Scientist: The target is the bacterial gliding motility protein GldC: MKQSEIKFTVSLDEEKVPVKLEWEASDSGMEGTKVCNATLLTIWDPNENTTLRIDLWTKDMLVDDMKRFFYENFFTLADTYQRATNDVELSSEIKKFATEFGKKAGILESTKL

The starting design is an antibody Fv: VH: EVQLQQSGPELVKPGASVKMSCKASGYLLLFQELHWVKQKPGQGLEWIGYIFLLDGDTKYNEKFKGKATLTSDKSSSTAYMELSSLTSEDSAVYYCARFGLRSYWGQGTLVTVSA VL: DIVMTQSPATLSVTPGDRVSLSCRASQSIGVDLHWYRQKSHESPRLLIKYAAQLDSGIPSRFSGSGSGSDFTLSINSVEPEDVGVYYCQNYVQYPFTFGSGTKLEIK

Here is the predicted structure of the unmutated complex.
Amino acid sequence: MKQSEIKFTVSLDEEKVPVKLEWEASDSGMEGTKVCNATLLTIWDPNENTTLRIDLWTKDMLVDDMKRFFYENFFTLADTYQRATNDVELSSEIKKFATEFGKKAGILESTKL
Amino acid sequence: EVQLQQSGPELVKPGASVKMSCKASGYLLLFQELHWVKQKPGQGLEWIGYIFLLDGDTKYNEKFKGKATLTSDKSSSTAYMELSSLTSEDSAVYYCARFGLRSYWGQGTLVTVSA
Amino acid sequence: DIVMTQSPATLSVTPGDRVSLSCRASQSIGVDLHWYRQKSHESPRLLIKYAAQLDSGIPSRFSGSGSGSDFTLSINSVEPEDVGVYYCQNYVQYPFTFGSGTKLEIK
């Protein structure tokens, strides 16, 4: 049995607002600690049969970057869902929504009539 | 930057086997599927299958079951493909690649099967 | 398996021309269609993802359109560096099949 660790370190200012978020993953080929501006940690708790969330972002996370972060997450969630379930149809529906999200959020150009 | 570095060209005889490697560097590709693609000289691209480097989970195109075997070494971020019972139809360039929102391709490994 | 049909097989053009490359899927694939360009002796390079989204670093002269089963890659002003073979890829379900390619040449 091999074990690997993923660690997140949150630095707070005097008002307890995140100003720095760092992460590292041991024994994965990753070089040391990396800086990031946002993470959405989604955890399935098998004892409560529910999803837990830890949502962290720093002062440096721009609104436009947050919009792109969500946009990209919708596509990658759809791919993971398909791999885990083989549900091609619903995965495709998620991607259609993700495209509409990108248009409405100002990431993609909207189609005009 | 993420790079996929593939092993060098192979000249092999019919009936033999060959094992090639694809080493991931930079970004953590261990958490994503690593795909393999065949391209015969002057021809198009064929999907062989994938391996998920972290846990070794695999999926194969039915055309390549029994021909290709995908394995991984997660401690070195390296994937391997072994081709067995080689024939001239196996002469091709073989790519490893990541697909999806971010795409990366290795430089390819040329396999030449010659009597 | 989903069959991806590309046309034309070869396209000979003059620099500055506007061109369109066609890709048709044998069944609906929604927007799960990627376009790649492969230059001579190089690996394929992703150009357009999910039918219409340019990959990072791809010039704005490239565009993609379509959904369902009919897709188009367009170059609004071809440059000499655009020579190569263009492949579309089904990305909706395994096996992730590719089209046979469209070779773009400069006259």

How does it sit?

Colleague: Numbering runs sequentially along each chain, with H: marking heavy-chain residues, L: light-chain residues and no prefix the target's. H:Glu33 and H:Arg102 form salt bridges with Arg83 and Glu72, and H:Leu30 touches Ser28 in a loop. L:Asp32 pairs with Lys95, while L:Tyr50 lies against Phe75 and Lys95. All structures and binding effects here are computed and would need experiments to confirm them.

Scientist: The first round puts isoleucine in place of H:Leu30 and tryptophan in place of H:Glu33, both in CDR-H1. What happens?

Colleague: Predicted binding is stronger, and both are kept. Isoleucine still touches Ser28. Tryptophan gives up the salt bridge but packs against Arg83 and Asp79, so a broad ring may serve here as well as a charge.

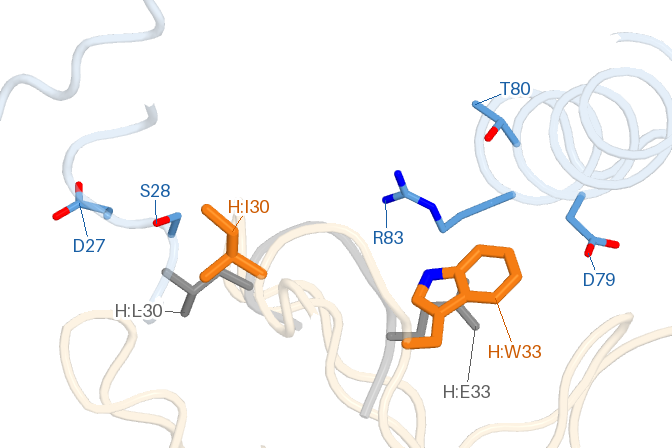
Tryptophan in place of H:Glu33 and isoleucine in place of H:Leu30 near Ser28, Asp79 and Arg83, with old side chains gray, new ones orange and target residues blue. These views use one predicted model apiece and draw its polar contacts as dashes; only those that persist from model to model count as bonds in the text.

Scientist: What about leucine in place of L:Tyr91, in CDR-L3?

Colleague: That is predicted to be helpful and joins the parent sequence. Tyrosine only grazes Asp79 and Lys95, and leucine makes no lasting contact, so the benefit may come from a shift in pose. H:Phe31, H:Leu54 and H:Lys74 gain contacts with Met30, Ser28 and the Asp27 backbone, though others are lost, including H:Phe52's with Arg83.

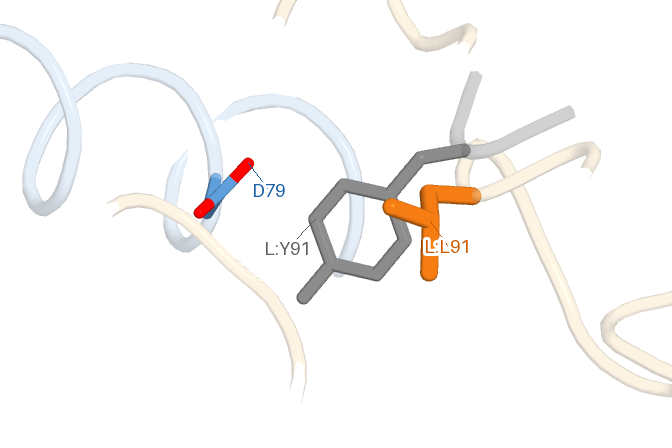
Leucine in place of L:Tyr91, near Asp79.

Scientist: And glutamate in place of H:Tyr27, tyrosine in place of L:Asp32, valine in place of L:Tyr50 and tyrosine in place of L:Leu54?

Colleague: Predicted binding is far weaker, with no reliable pose. The set removes rings that rest on Trp23, Lys34 and Phe75, plus the charge pairing with Lys95. Any of those losses could matter.

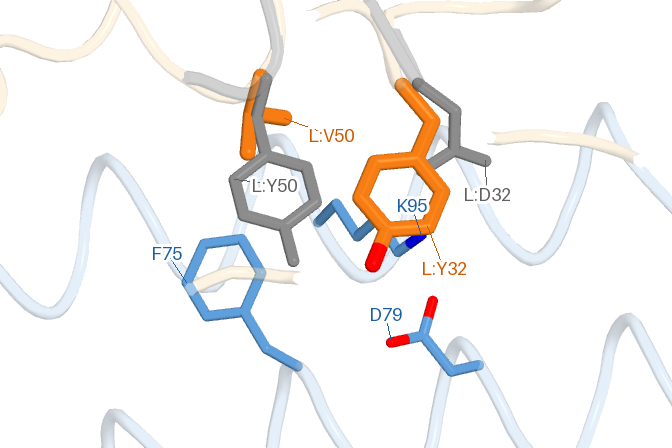
Tyrosine in place of L:Asp32 and valine in place of L:Tyr50, overlaid on the parent's pose near Phe75, Asp79 and Lys95.

Scientist: Suppose the only mutation is serine in place of L:Asp32, in CDR-L1.

Colleague: It is predicted to weaken binding sharply, leaving the pose uncertain. Aspartate sits close to the like-charged Asp79, but this parent sequence appears to depend on its salt bridge with Lys95, which neutral serine cannot form.

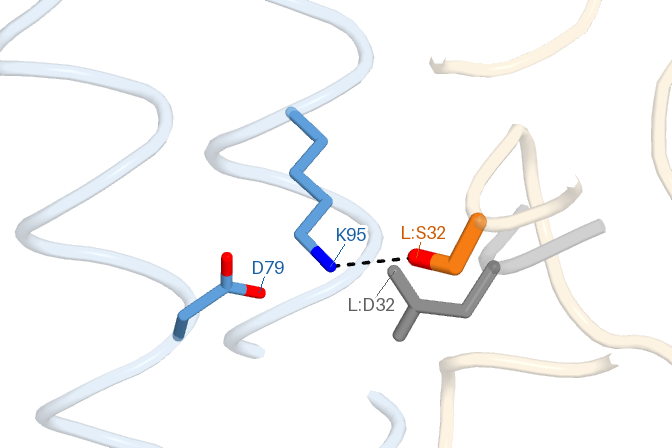
Serine in place of L:Asp32, near Asp79 and Lys95.

Scientist: How about glycine in place of H:Phe31, tryptophan in place of H:Leu54, leucine in place of L:Val31 and threonine in place of L:Asp32?

Colleague: Together they are predicted to be very harmful, and no clear pose emerges. The partner for Lys95 goes again, and glycine removes the ring covering Trp23 and Met30. The other mutations alter side chains against Ser28, Lys95 and Lys96.

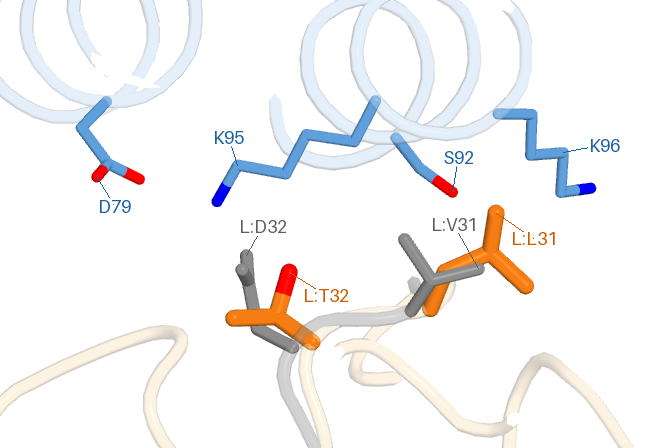
Leucine in place of L:Val31 and threonine in place of L:Asp32, overlaid on the parent's pose near Ser92, Lys95 and Lys96.

Scientist: What of tryptophan in place of H:Tyr27 with leucine in place of L:Asp32?

Colleague: Predicted binding is much weaker, and the placement is doubtful. Leucine cannot pair with Lys95, which might be explanation enough, so we learn little about a larger ring beside Trp23 and Lys34.

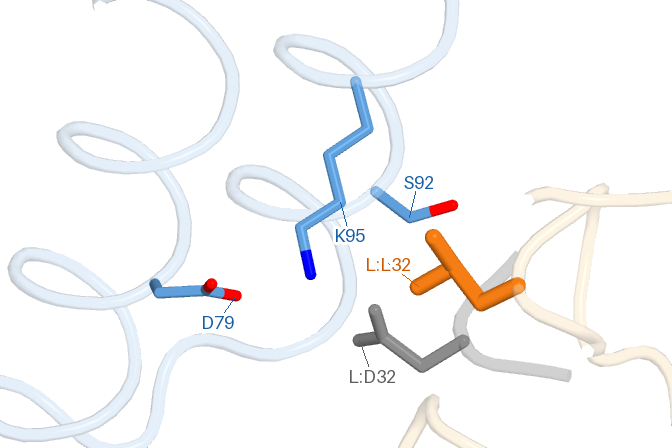
Leucine in place of L:Asp32, near Asp79, Ser92 and Lys95.

Scientist: Take phenylalanine in place of H:Tyr27, tyrosine in place of H:Phe31, glutamate in place of L:Gly30 and histidine in place of L:Asp32.

Colleague: This round is predicted to weaken binding greatly, with no dependable pose. The aromatic swaps beside Trp23 are conservative, but the aspartate facing Lys95 is gone, and glutamate adds charge where glycine skims Val88 and Ser92.

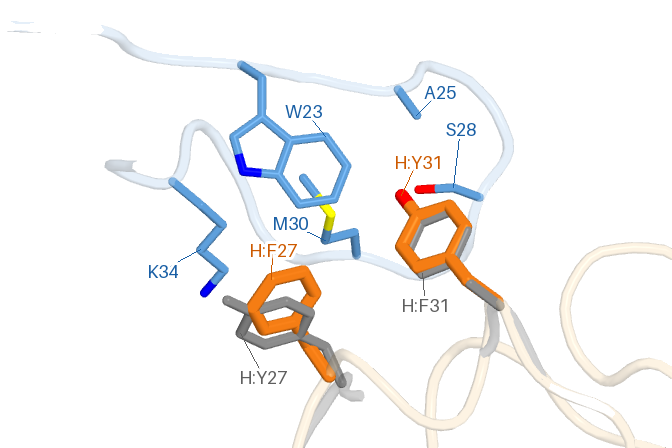
Phenylalanine in place of H:Tyr27 and tyrosine in place of H:Phe31, overlaid on the parent's pose near Trp23, Met30 and Lys34.

Scientist: And histidine in place of H:Leu54, in CDR-H2, with tyrosine in place of L:Val92, in CDR-L3?

Colleague: Predicted binding is weaker. Tyrosine keeps valine's contact with Val88, reaches Ser92 and hydrogen-bonds to Gln82 through its backbone. However, histidine loses leucine's contact with Ser28 and the pose changes, which may outweigh those gains.

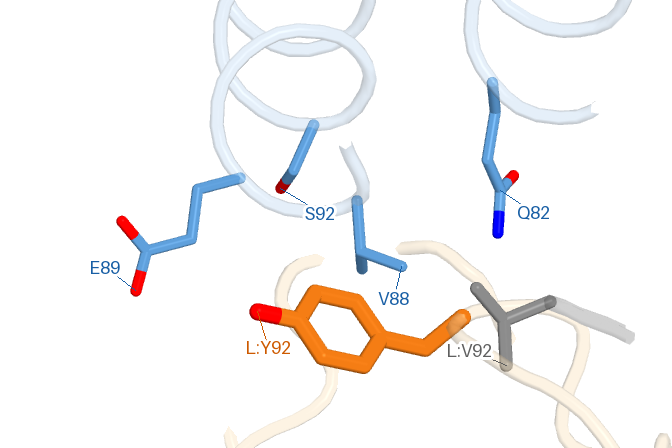
Tyrosine in place of L:Val92, near Gln82, Val88, Glu89 and Ser92.

Scientist: What about asparagine in place of H:Ile30 and aspartate in place of H:Leu54?

Colleague: The pair is predicted to be very harmful, with no trustworthy pose. Both put polar groups where nonpolar ones meet the loop from Ser28 to Met30, and the aspartate might also be repelled by Asp27.

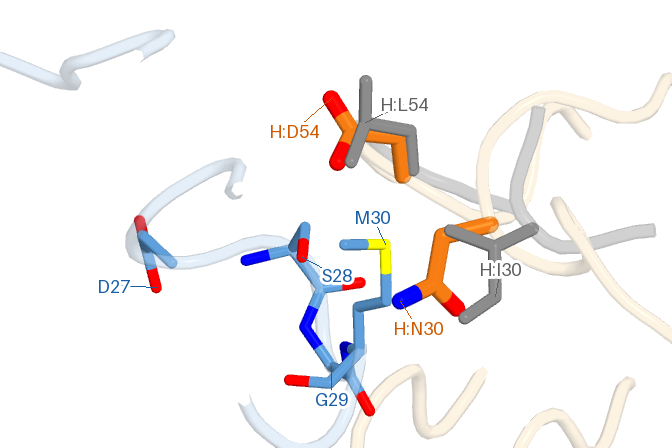
Asparagine in place of H:Ile30 and aspartate in place of H:Leu54, overlaid on the parent's pose near Asp27, Ser28 and Met30.

Scientist: Consider tyrosine in place of H:Phe31, glycine in place of H:Leu101, lysine in place of H:Arg102 and leucine in place of L:Gln93.

Colleague: Predicted binding is far weaker, and the pose is unresolved. H:Arg102 and L:Gln93 make little contact in the parent sequence, whereas H:Leu101, in CDR-H3, nestles against Tyr71, Glu72 and Phe75. Losing it is a plausible cause, though the added hydroxyl near Trp23 and Met30 could contribute.

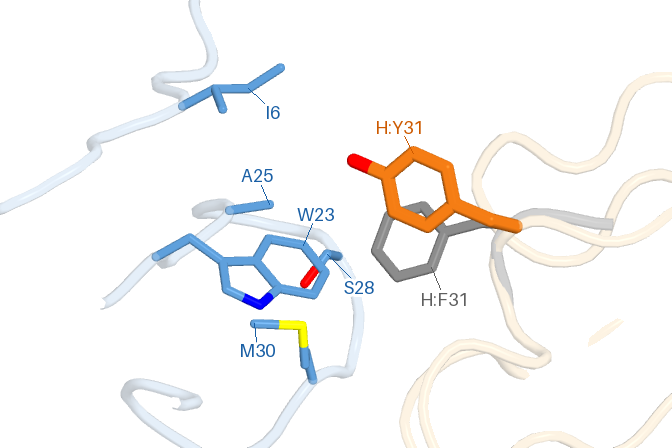
Tyrosine in place of H:Phe31, overlaid on the parent's pose near Trp23 and Met30.

Scientist: How do histidine in place of H:Ile30 and asparagine in place of L:Gly30 fare?

Colleague: They are predicted to weaken binding severely, with no settled pose. The original residues only brush the target, isoleucine at Ser28 to Met30 and glycine at Val88 and Ser92, so the contacts don't explain such a drop.

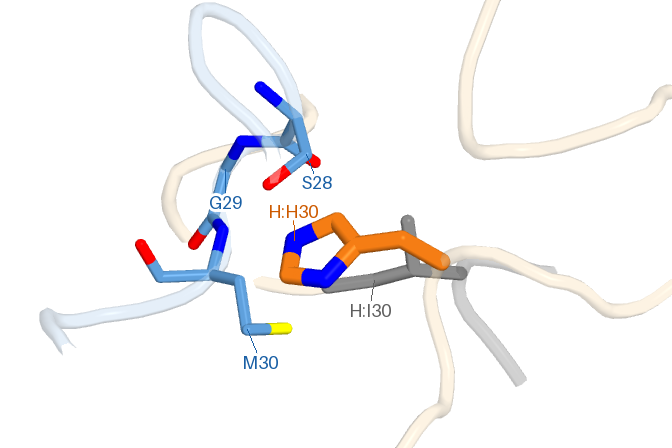
Histidine in place of H:Ile30, overlaid on the parent's pose near Ser28, Gly29 and Met30.

Scientist: And methionine in place of H:Ile30 with leucine in place of L:Ile29?

Colleague: Predicted binding is much weaker, again without a reliable pose. Both stay nonpolar, and L:Ile29 hardly reaches Val88. Side-chain shape may matter to these loops, but the contacts give no clear reason.

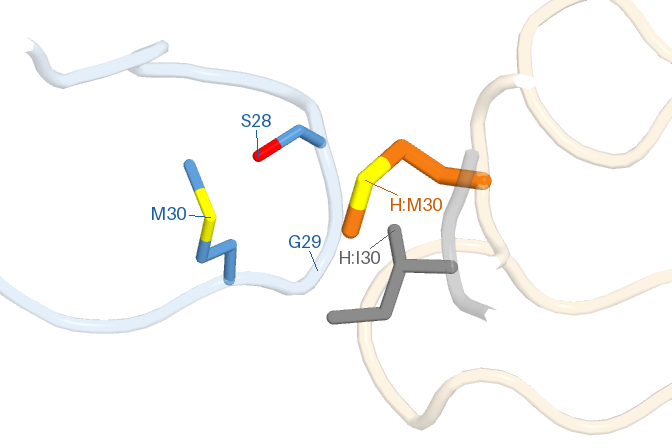
Methionine in place of H:Ile30, near Ser28, Gly29 and Met30.

Scientist: What about lysine in place of H:Arg102, tyrosine in place of L:Gly30, isoleucine in place of L:Val31 and glutamate in place of L:Ala52?

Colleague: These are predicted to strengthen binding, and all enter the parent sequence. Lysine and glutamate form salt bridges with Glu72 and Lys103, where their predecessors have no steady contact. Tyrosine spreads over Val88, Glu89 and Ser92. Isoleucine stays against Lys95 and Lys96, without valine's backbone hydrogen bond to Ser92. L:Asp32 also ends up clear of Asp79. No single mutation can take the credit.

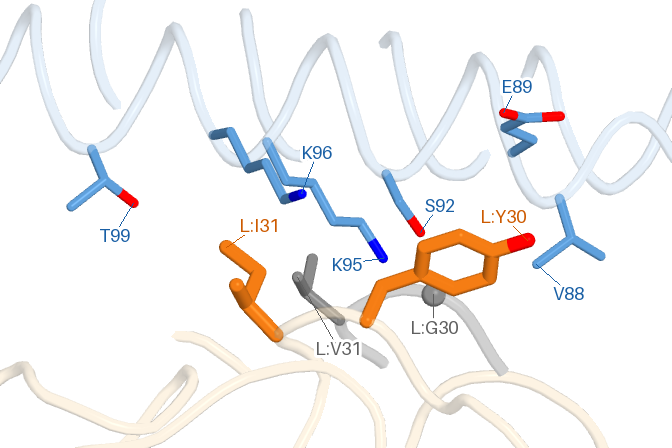
Isoleucine in place of L:Val31 and tyrosine in place of L:Gly30, near Val88, Glu89, Ser92, Lys95 and Lys96.

Scientist: Then proline in place of H:Leu101, leucine in place of L:Tyr30, valine in place of L:Ile31 and glutamate in place of L:Tyr50?

Colleague: That is predicted to be very harmful, leaving the pose in doubt. It shrinks side chains packed along the helices, probably uncovering Tyr71, Phe75 and Val88, and proline may distort CDR-H3.

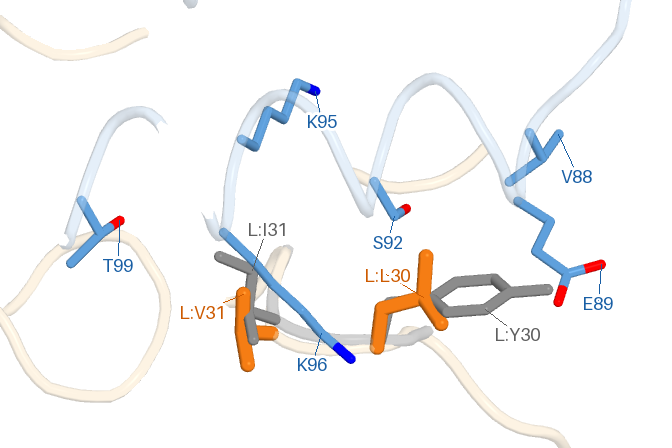
Leucine in place of L:Tyr30 and valine in place of L:Ile31, overlaid on the parent's pose near Val88, Ser92 and Lys95.

Scientist: What about valine in place of L:Ile29 with serine in place of L:Asp32?

Colleague: Predicted binding is stronger, so both stay. Neither isoleucine nor valine holds a steady contact, and serine trades the salt bridge for a glancing touch on Lys95. H:Ile30 now packs against Gly29, while L:Glu52 nears the like-charged Glu100. Serine alone is predicted to be very harmful in the earlier parent sequence; perhaps the newer contacts make the bridge dispensable, or valine adjusts the loop.

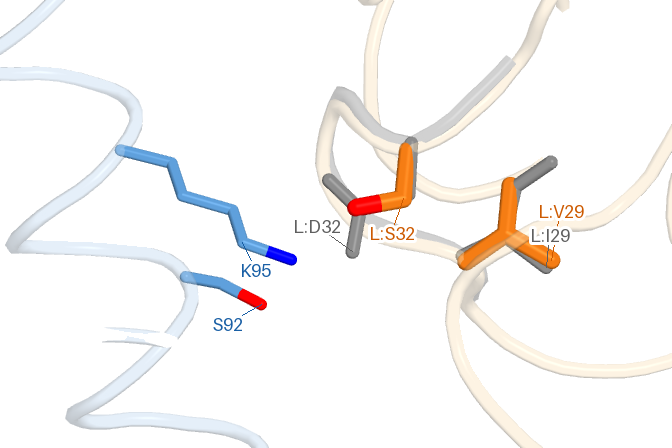
Serine in place of L:Asp32 and valine in place of L:Ile29, near Ser92 and Lys95.

Scientist: And arginine in place of H:Phe31, valine in place of H:Leu101, tryptophan in place of L:Tyr30 and arginine in place of L:Tyr50?

Colleague: Predicted binding is far weaker, with no credible pose. Charges replace the rings against Trp23 and Phe75, one of them beside the positive Lys95. Valine may also fall short of Tyr71, and tryptophan may crowd Val88.

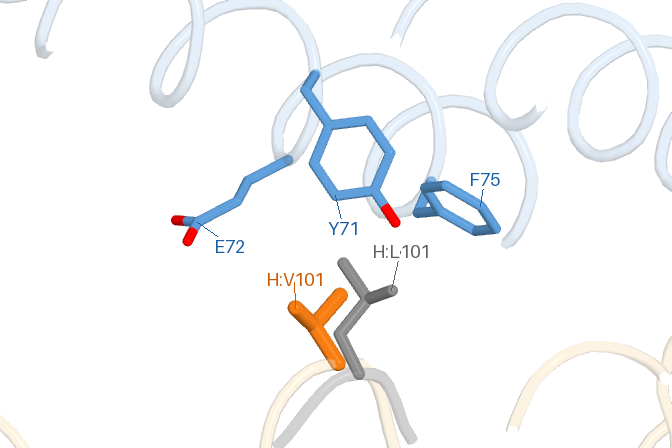
Valine in place of H:Leu101, overlaid on the parent's pose near Tyr71, Glu72 and Phe75.

Scientist: What does alanine in place of H:Leu101 do alone?

Colleague: It is predicted to weaken binding greatly. Alanine loses the contacts with Tyr71, Glu72 and Phe75, while H:Tyr27 slips off Met30 and L:Tyr50 off Lys95. Leucine seems to anchor the interface, consistent with the rounds containing glycine, proline or valine there.

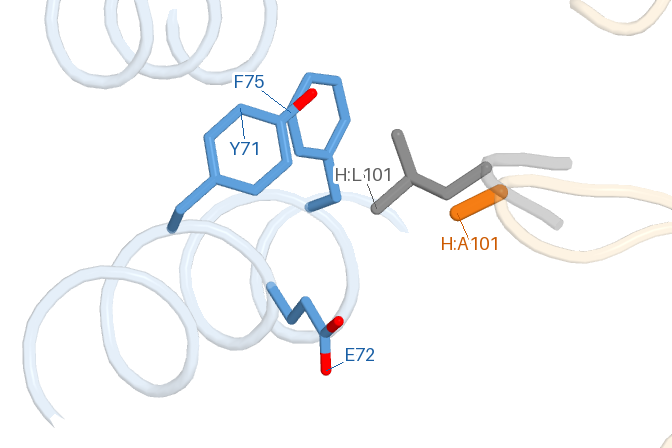
Alanine in place of H:Leu101, near Tyr71, Glu72 and Phe75.

Scientist: Which design comes out best?

Colleague: The one from the round pairing L:Val29 with L:Ser32. Its predicted binding is far stronger than the starting design's, and its modelled interface is well defined: VH: EVQLQQSGPELVKPGASVKMSCKASGYLLIFQWLHWVKQKPGQGLEWIGYIFLLDGDTKYNEKFKGKATLTSDKSSSTAYMELSSLTSEDSAVYYCARFGLKSYWGQGTLVTVSA VL: DIVMTQSPATLSVTPGDRVSLSCRASQSVYISLHWYRQKSHESPRLLIKYAEQLDSGIPSRFSGSGSGSDFTLSINSVEPEDVGVYYCQNLVQYPFTFGSGTKLEIK

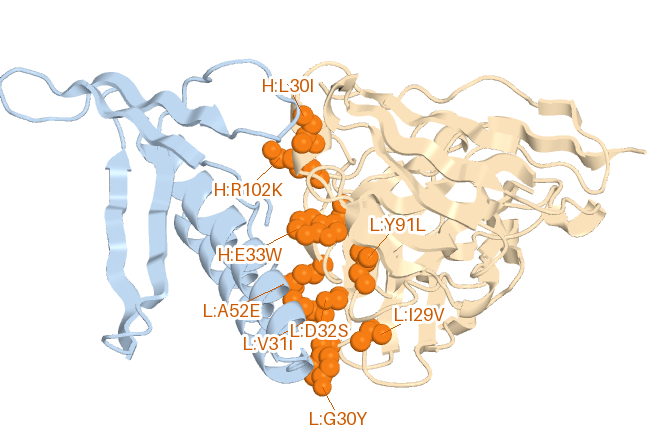
The final complex, with the target pale blue, the binder pale orange and side chains that differ from the start as orange spheres.

Scientist: So what does this target want?

Colleague: The predictions favor leucine at H:101 against Tyr71 and Phe75, with tyrosine at L:50 alongside and L:Gln53 hydrogen-bonding to Tyr71 and Thr99. They favor rings at H:27 and H:31 around Trp23, Met30 and Lys34, and nonpolar residues at H:30 and H:54 on the Ser28 loop, where H:Lys74 pairs with Asp27. Tryptophan at H:33 over Arg83, tyrosine at L:30 over Val88, and opposite charges facing Glu72 and Lys103 also feature, though these are introduced only in combinations.

They argue against shortening H:Leu101 and, less directly, against putting charges where rings pack. Aspartate at L:32 appears necessary in one parent sequence and dispensable in another, so its pairing with Lys95 should be judged in context.